Replacing residues in a nanobody against a DUF192 protein

The target is a DUF192 domain-containing protein from the bacterial order Solirubrobacterales, and the sequence shown may be just one domain of it.

Target sequence: MTRFCEPPARVLPGGLRVYTARTPRSRTLGLAWLPSMDPAAALHFPRCRSVHTFGMRFALDLVWLDAAGAVLRVDRDVPPRRLRSCRRARSVVEVAAGRAAAFVAAGL

Starting nanobody (VHH): QVQLVESGGGLVQAGGSLRLSCAASGSNLSDYGVGWYRQAPGKQRELVAAIDPGGGTYYADSVKGRFTLSRDNAKNTVYLQMNSLKPEDTAVYYCNVADDDDYWGQGTQVTVSS

Both chains are numbered sequentially, with no antibody numbering scheme. The site is rich in arginine and includes the target strand from Arg81 to Ser85, another strand bearing Ser50 and His52, and the loop residues Arg49, Phe54 and Arg87. All structures and binding changes here are computational predictions, not experimental observations. Each step makes replacements in the nanobody and is compared with the current lead, which at first is the starting design.

Step 1. Proline 53 goes to leucine and glycine 56 to asparagine, both in CDR2, where neither old residue has a steady target contact. The pair comes out ahead in the prediction and becomes the current lead. Leu53 rests against target Arg49, Ser85 and Arg87, and its backbone hydrogen-bonds to Ser50, while Asn56 makes no lasting contact. The pose also shifts, bringing framework Tyr37 and Glu46 against the target's Arg81 to Leu83 stretch. Leucine plausibly suits the nonpolar stems of the arginines, though its effect is not isolated.

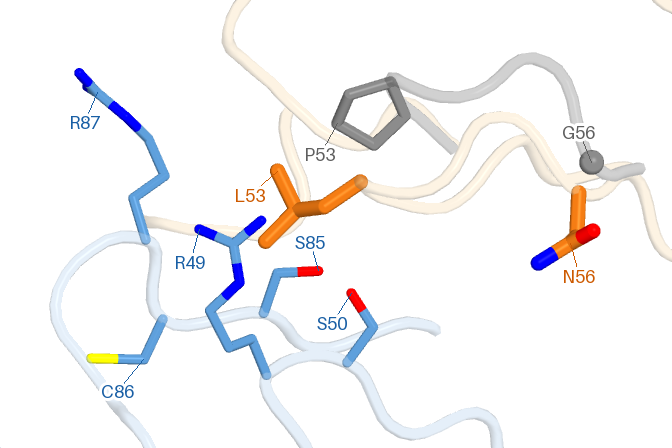
Proline 53 to leucine and glycine 56 to asparagine near Arg49, Ser50, Ser85 and Arg87, with old side chains gray, new ones orange and target residues blue. Here and below, any dashes link polar atoms that lie close in one sampled model; some don't hold up in repeat predictions, and the text doesn't count them.

Step 2. Alanine 98 in CDR3 is changed to leucine. The alanine lies along target Leu83, Arg84 and Ser85, pairing its backbone with that of Ser85. Predicted affinity decreases sharply, and the variant has no reliable pose. A branched, nonpolar side chain may fit badly beside the polar backbone of this strand.

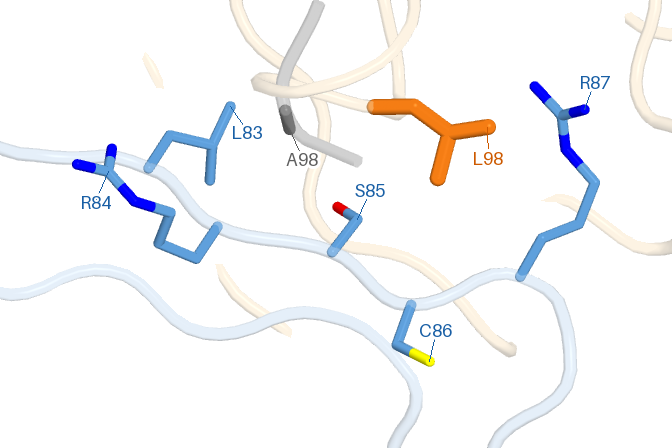
Alanine 98 to leucine beside target Leu83, Arg84 and Ser85.

Step 3. Threonine 57, a CDR2 residue with no steady target contact, becomes isoleucine. Predicted affinity increases, and this variant takes over as the current lead. Ile57 does not engage the target either, so the contacts leave the gain unexplained.

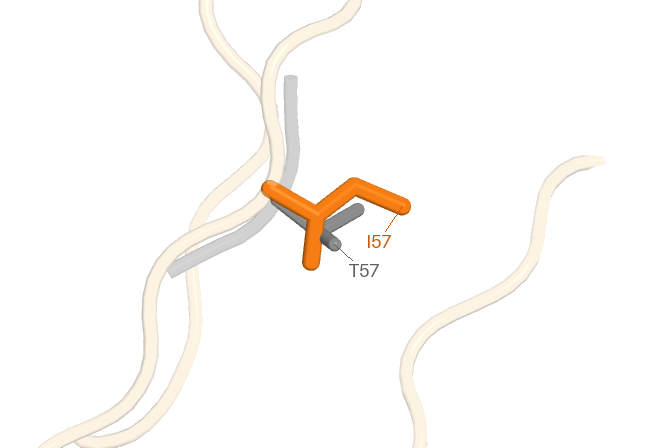
Threonine 57 to isoleucine, with no target residue close enough to be drawn.

Step 4. The replacement is leucine 53 to tryptophan, where the leucine touches target Arg49, Ser85 and Arg87. The variant comes out far behind in the prediction and cannot be placed with confidence. The broad, rigid indole ring is probably too large for the space that leucine occupies.

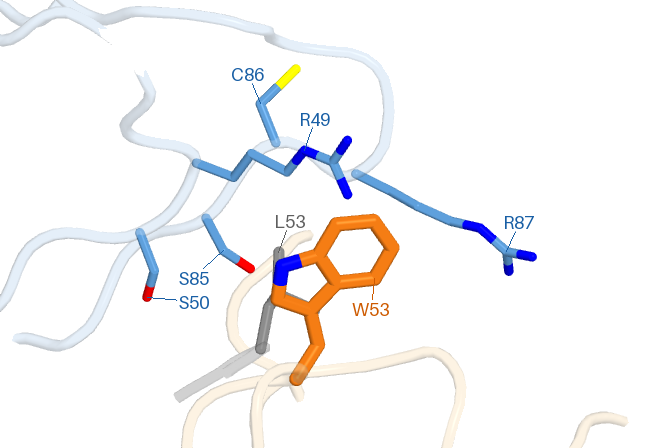
Leucine 53 to tryptophan among target Arg49, Ser50, Ser85 and Arg87.

Step 5. Tyrosine 59 in CDR2, which only grazes target Phe54, is changed to isoleucine. Predicted affinity decreases, so the tyrosine stays. Ile59 has no steady contact, while nanobody Tyr32 picks up a hydrogen bond to target Arg87. These small changes do not readily account for the loss.

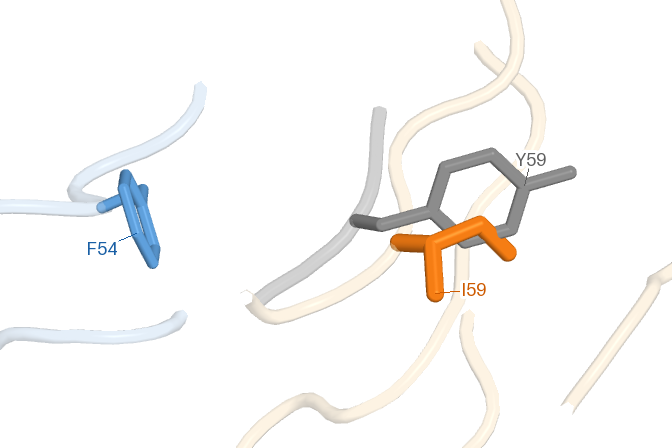
Tyrosine 59 to isoleucine near target Phe54.

Step 6. Aspartate 52 goes to tyrosine and aspartate 99 to glycine. Asp52 sits against target Ser50, while Asp99 in CDR3 touches Ser85, forms a salt bridge with Arg87 and hydrogen-bonds to that arginine's backbone. The prediction puts the pair far behind, with no dependable pose. Glycine removes a carboxylate from a positive patch and tyrosine adds bulk near Ser50, and either could be responsible.

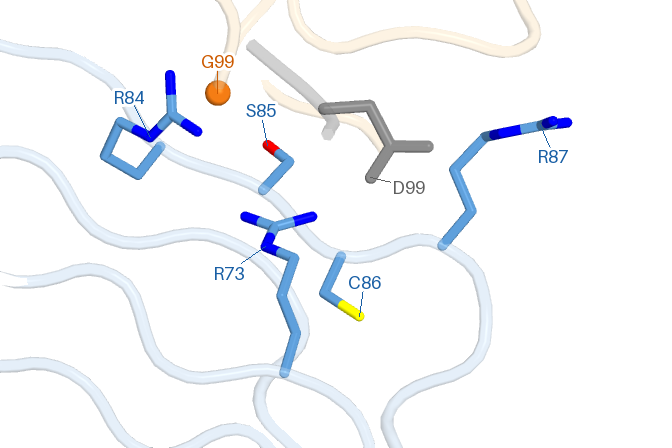
Aspartate 99 to glycine near target Arg73, Ser85 and Arg87.

Step 7. This step combines tyrosine 59 to glutamate with aspartate 100 to tryptophan. The old residues merely brush target Phe54 and Arg84, respectively. Predicted affinity decreases steeply, and no trustworthy pose emerges. Trading an acid for a large ring near arginines may be costly, but so may losing Tyr59, as step 5 suggests.

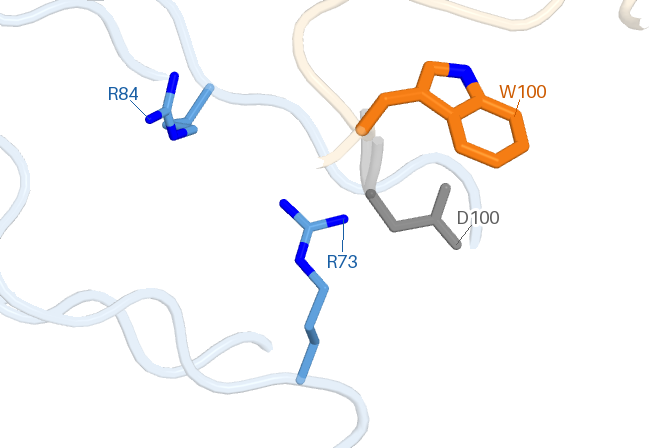
Aspartate 100 to tryptophan near target Arg73 and Arg84.

Step 8. Leucine 53 becomes serine and aspartate 99 becomes glutamate. Both old residues touch target Ser85 and Arg87, the aspartate holding its salt bridge to the latter. This variant comes out far behind in the prediction, its placement uncertain. Serine gives up leucine's nonpolar surface, and glutamate keeps the charge but carries it farther out. The two possible costs cannot be separated.

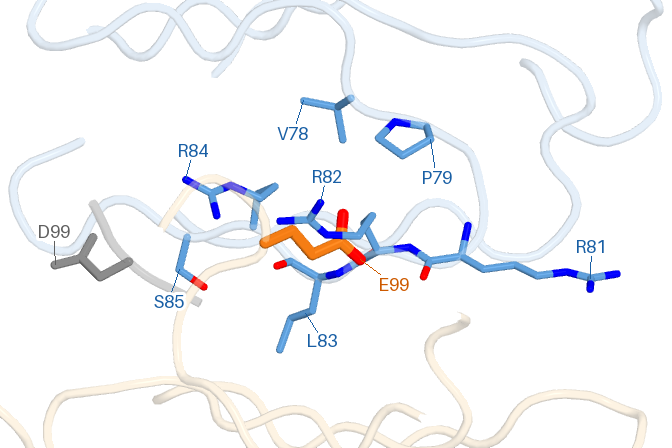
Aspartate 99 to glutamate, shown with target Arg81 through Ser85.

Step 9. Glycine 33 in CDR1, in faint contact with target Leu83 and Ser85, is changed to alanine. Predicted affinity increases, making this the current lead. Ala33 settles against Leu83, so its methyl group probably fills a small hydrophobic gap. Nanobody Tyr32, Arg45 and Ala98 gain hydrogen bonds to target Arg87, Arg82 and Ser85, respectively, although Ala98 and Asp52 lose some packing.

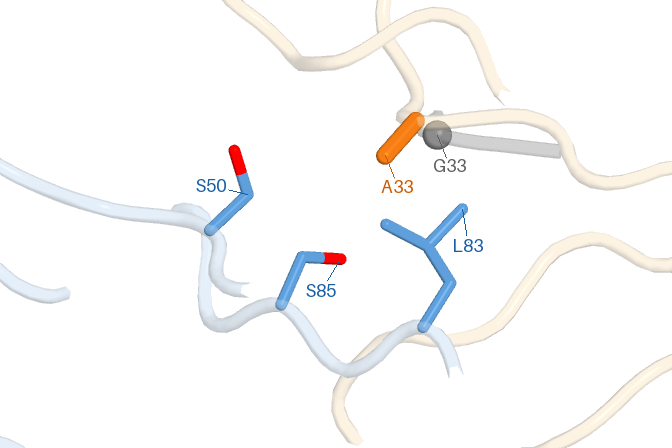
Glycine 33 to alanine beside target Ser50, Leu83 and Ser85.

Step 10. Tyrosine 58 goes to glutamine and aspartate 99 to histidine. Tyr58 in CDR2 lies against target His52 and Phe54. Asp99 now hydrogen-bonds with target Arg73, Ser85, Cys86 and Arg87 and keeps its salt bridge. Predicted affinity decreases greatly, and the pose is unresolved. Histidine lacks the negative charge that suits this patch, a plausible cause, though an aromatic contact is removed at the same time.

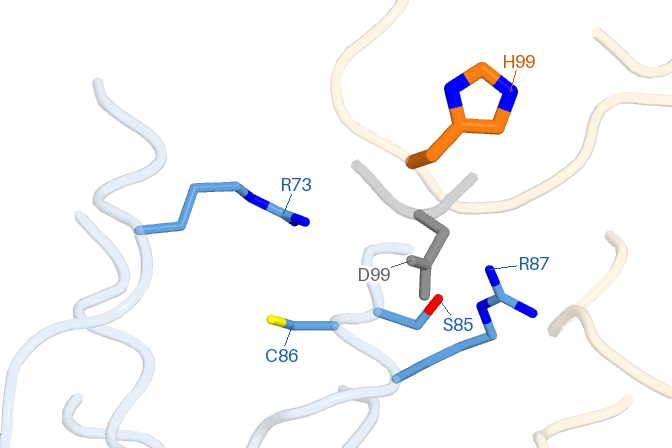
Aspartate 99 to histidine among target Arg73, Ser85, Cys86 and Arg87.

Step 11. The replacements are tyrosine 58 to phenylalanine, at target His52 and Phe54, and aspartate 99 to tyrosine, at the Arg87 salt bridge. In the prediction the variant falls far behind and has no convincing pose. Phenylalanine preserves the ring at 58, so suspicion falls mainly on position 99, although neither change is tested alone.

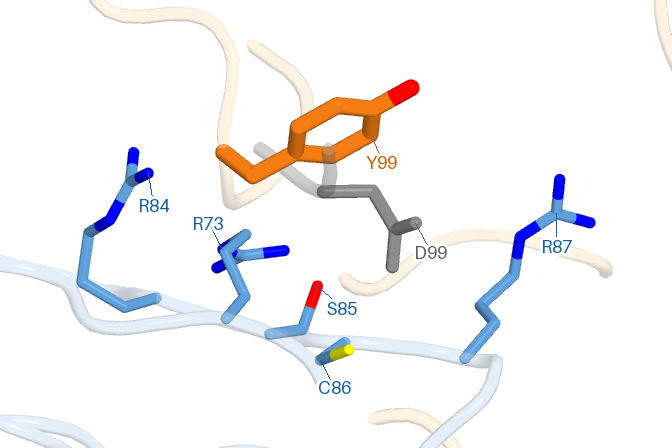
Aspartate 99 to tyrosine near target Arg73, Ser85, Cys86 and Arg87.

Step 12. Tyrosine 58 becomes serine and alanine 98 becomes aspartate. The tyrosine touches target His52 and Phe54, and the alanine bonds to Ser85 through its backbone. The pair comes out far behind in the prediction. Ser58 keeps the same partners, and Asp98 even adds a salt bridge to target Arg84, but neighboring Asp99 loses contacts with Arg73, Cys86 and the Arg87 backbone. One reading is that another acid in this already acidic loop pulls Asp99 out of place.

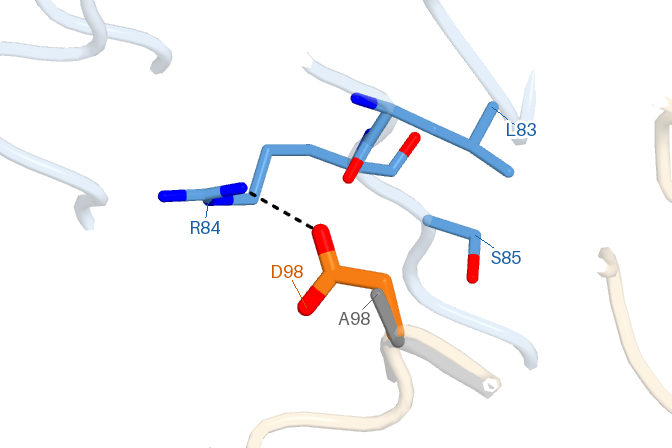
Alanine 98 to aspartate beside target Leu83, Arg84 and Ser85.

Step 13. Tyrosine 58 is changed to glycine, removing the ring that rests on target His52 and Phe54. Predicted affinity is essentially unchanged, and the current lead is kept. Gly58 hardly reaches Phe54, nanobody Asn56 gains contact with target Ser26, and Leu53 loses contact with Ser85. The ring seems dispensable here, which points toward positions 98 and 99 as the trouble in steps 10 to 12.

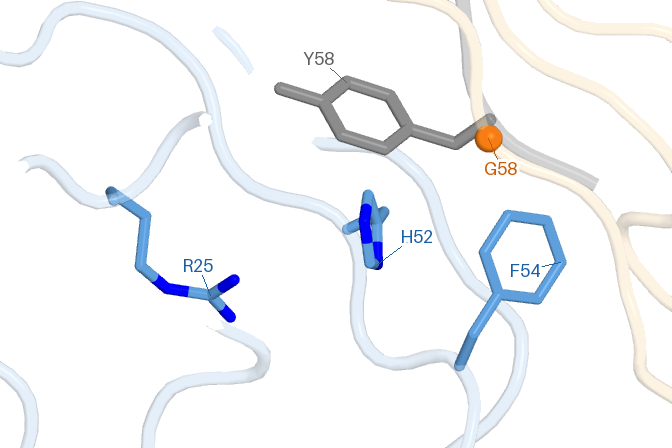
Tyrosine 58 to glycine near target His52 and Phe54.

Step 14. Leucine 53 goes to valine. In the current lead, the leucine touches target Arg49, Ser50, Ser85 and Arg87, with a backbone hydrogen bond to Ser50. Valine comes out behind in the prediction. It retains contact with Arg49 alone and loses the hydrogen bond, probably because it is too short to span the site. Together with step 4, this suggests a narrow size preference.

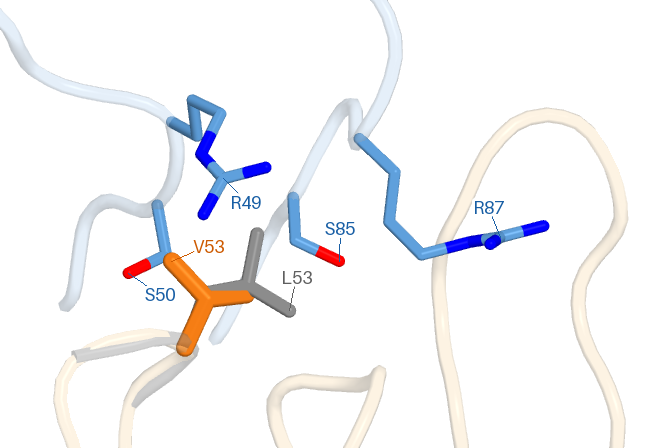
Leucine 53 to valine among target Arg49, Ser50, Ser85 and Arg87.

Step 15. Aspartate 52, now only just touching target Ser50, becomes arginine, and tyrosine 58, on His52 and Phe54, becomes asparagine. A large decrease in predicted affinity follows, with no reliable pose. Since position 58 tolerates glycine, the likelier cause is the long, positive arginine facing an already positive site.

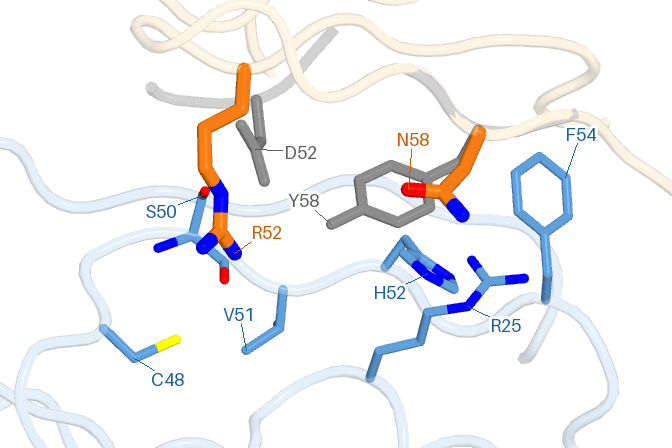
Aspartate 52 to arginine and tyrosine 58 to asparagine near target Ser50, His52 and Phe54.

Step 16. Glycine 35, at the end of CDR1 and in marginal contact with target Leu83, is changed to isoleucine. The prediction places it far behind, and the complex cannot be modelled confidently. There may be no room for a bulky side chain here, even a hydrophobic one beside a leucine.

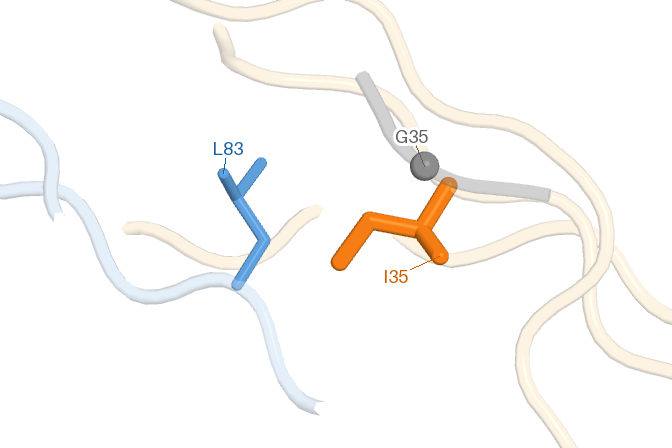
Glycine 35 to isoleucine near target Leu83.

Step 17. Alanine 50 in CDR2 goes to glycine and alanine 98 to asparagine. Ala50 rests on target Leu83, and Ala98 makes its backbone bonds to Ser85. Predicted affinity increases, and both replacements enter the current lead. Gly50 scarcely touches Leu83, while Asn98 lies against Arg84 and hydrogen-bonds to Ser85 and the Leu83 backbone. Nanobody Asp52 regains target Ser50, and Asp99 gives up contacts with Ser85 and Cys86. A neutral amide may suit the strand better than leucine or aspartate, but the glycine could share the credit.

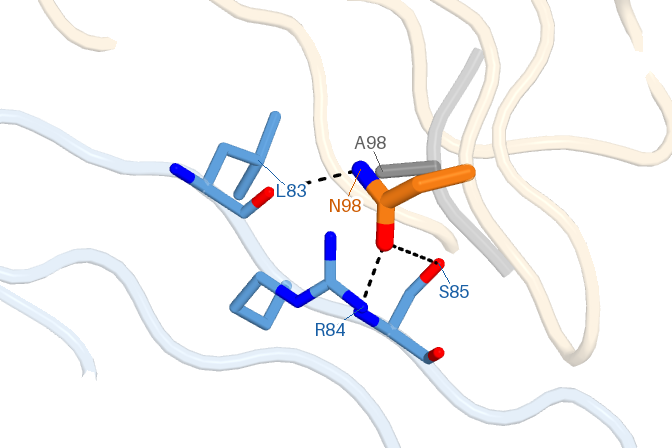
Alanine 98 to asparagine along target Leu83, Arg84 and Ser85.

Step 18. Asparagine 56 returns to glycine, and tyrosine 58 also becomes glycine. The asparagine grazes target Ser26, and the tyrosine lies on His52 and Phe54. The variant comes out behind in the prediction. Gly56 has no steady contact, Gly58 only skims Phe54, and nanobody Asp52 loses target Ser50. Asn56 may have compensated for the missing ring in step 13, or the extra glycines may leave CDR2 too flexible.

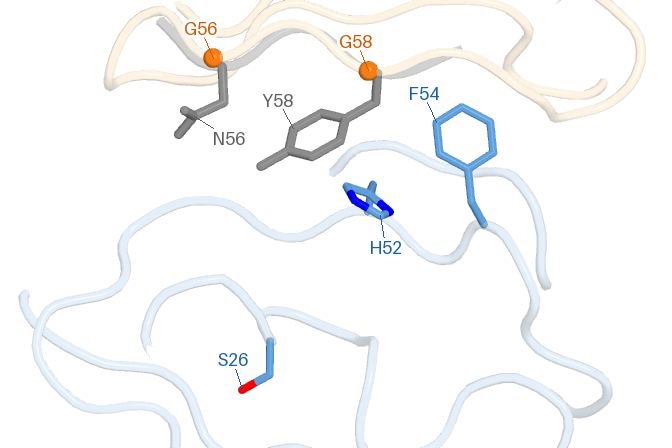
Asparagine 56 to glycine and tyrosine 58 to glycine near target Ser26, His52 and Phe54.

Step 19. Glycine 35 is changed to tyrosine and tyrosine 59 to isoleucine. Gly35 now has no steady target contact, and Tyr59 is at the very edge of target Phe54. Predicted affinity decreases sharply, leaving no credible pose. Isoleucine 59 was already unfavorable alone, and a ring at 35 probably adds the crowding suspected in step 16.

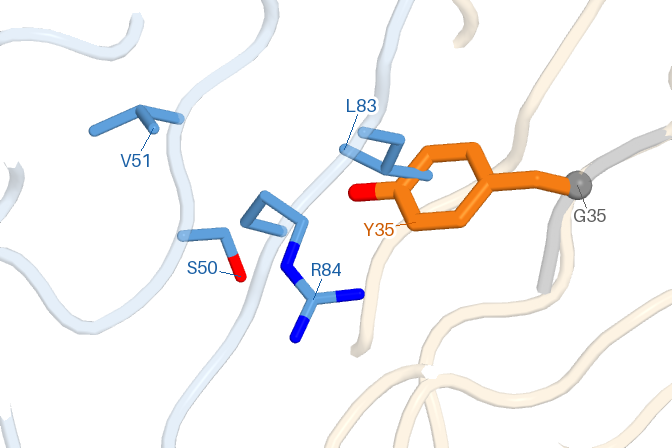
Glycine 35 to tyrosine near target Ser50, Val51 and Leu83.

The best design overall is the lead from step 17, which carries Ala33, Gly50, Leu53, Asn56, Ile57 and Asn98. It comes out far ahead of the starting nanobody in the prediction, and its interface is modelled with confidence.

Final nanobody: QVQLVESGGGLVQAGGSLRLSCAASGSNLSDYAVGWYRQAPGKQRELVAGIDLGGNIYYADSVKGRFTLSRDNAKNTVYLQMNSLKPEDTAVYYCNVNDDDDYWGQGTQVTVSS

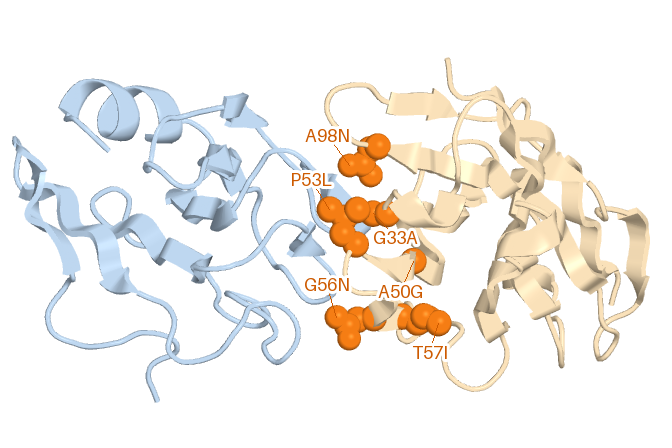
The whole final complex, with the target pale blue, the nanobody pale orange and side chains that differ from the start as orange spheres.

Against this target, the predictions favor a binder that follows the strand from Arg81 to Ser85 and meets the surrounding arginines with well-placed acids. Nanobody Tyr37, Arg45 and Leu47, all in the framework, hydrogen-bond along that strand, as does the neutral amide of Asn98. Glu46 forms a salt bridge with target Arg81, Asp99 with Arg87, Asp100 with Arg73 and Arg88, and Asp102 with Arg84. Aspartate looks like the residue to keep at 99, although it was only ever replaced alongside another position.

For the nonpolar contacts, the predictions favor a close fit: leucine at 53 between target Arg49 and Arg87, alanine at 33 against Leu83, and glycine at 35. Nanobody Leu47, Tyr58 and Ala60 cover target Phe54, though the ring at 58 can be spared in at least one setting. Ile57 and Tyr59 are preferred for reasons the contacts do not reveal.

The predictions disfavor bulk at 35, tryptophan or valine at 53, and leucine at 98. With less certainty, since these changes came in pairs, they also disfavor large residues at 52, loss of the acid at 100, and aspartate at 98, where a new salt bridge accompanies a large loss in predicted affinity.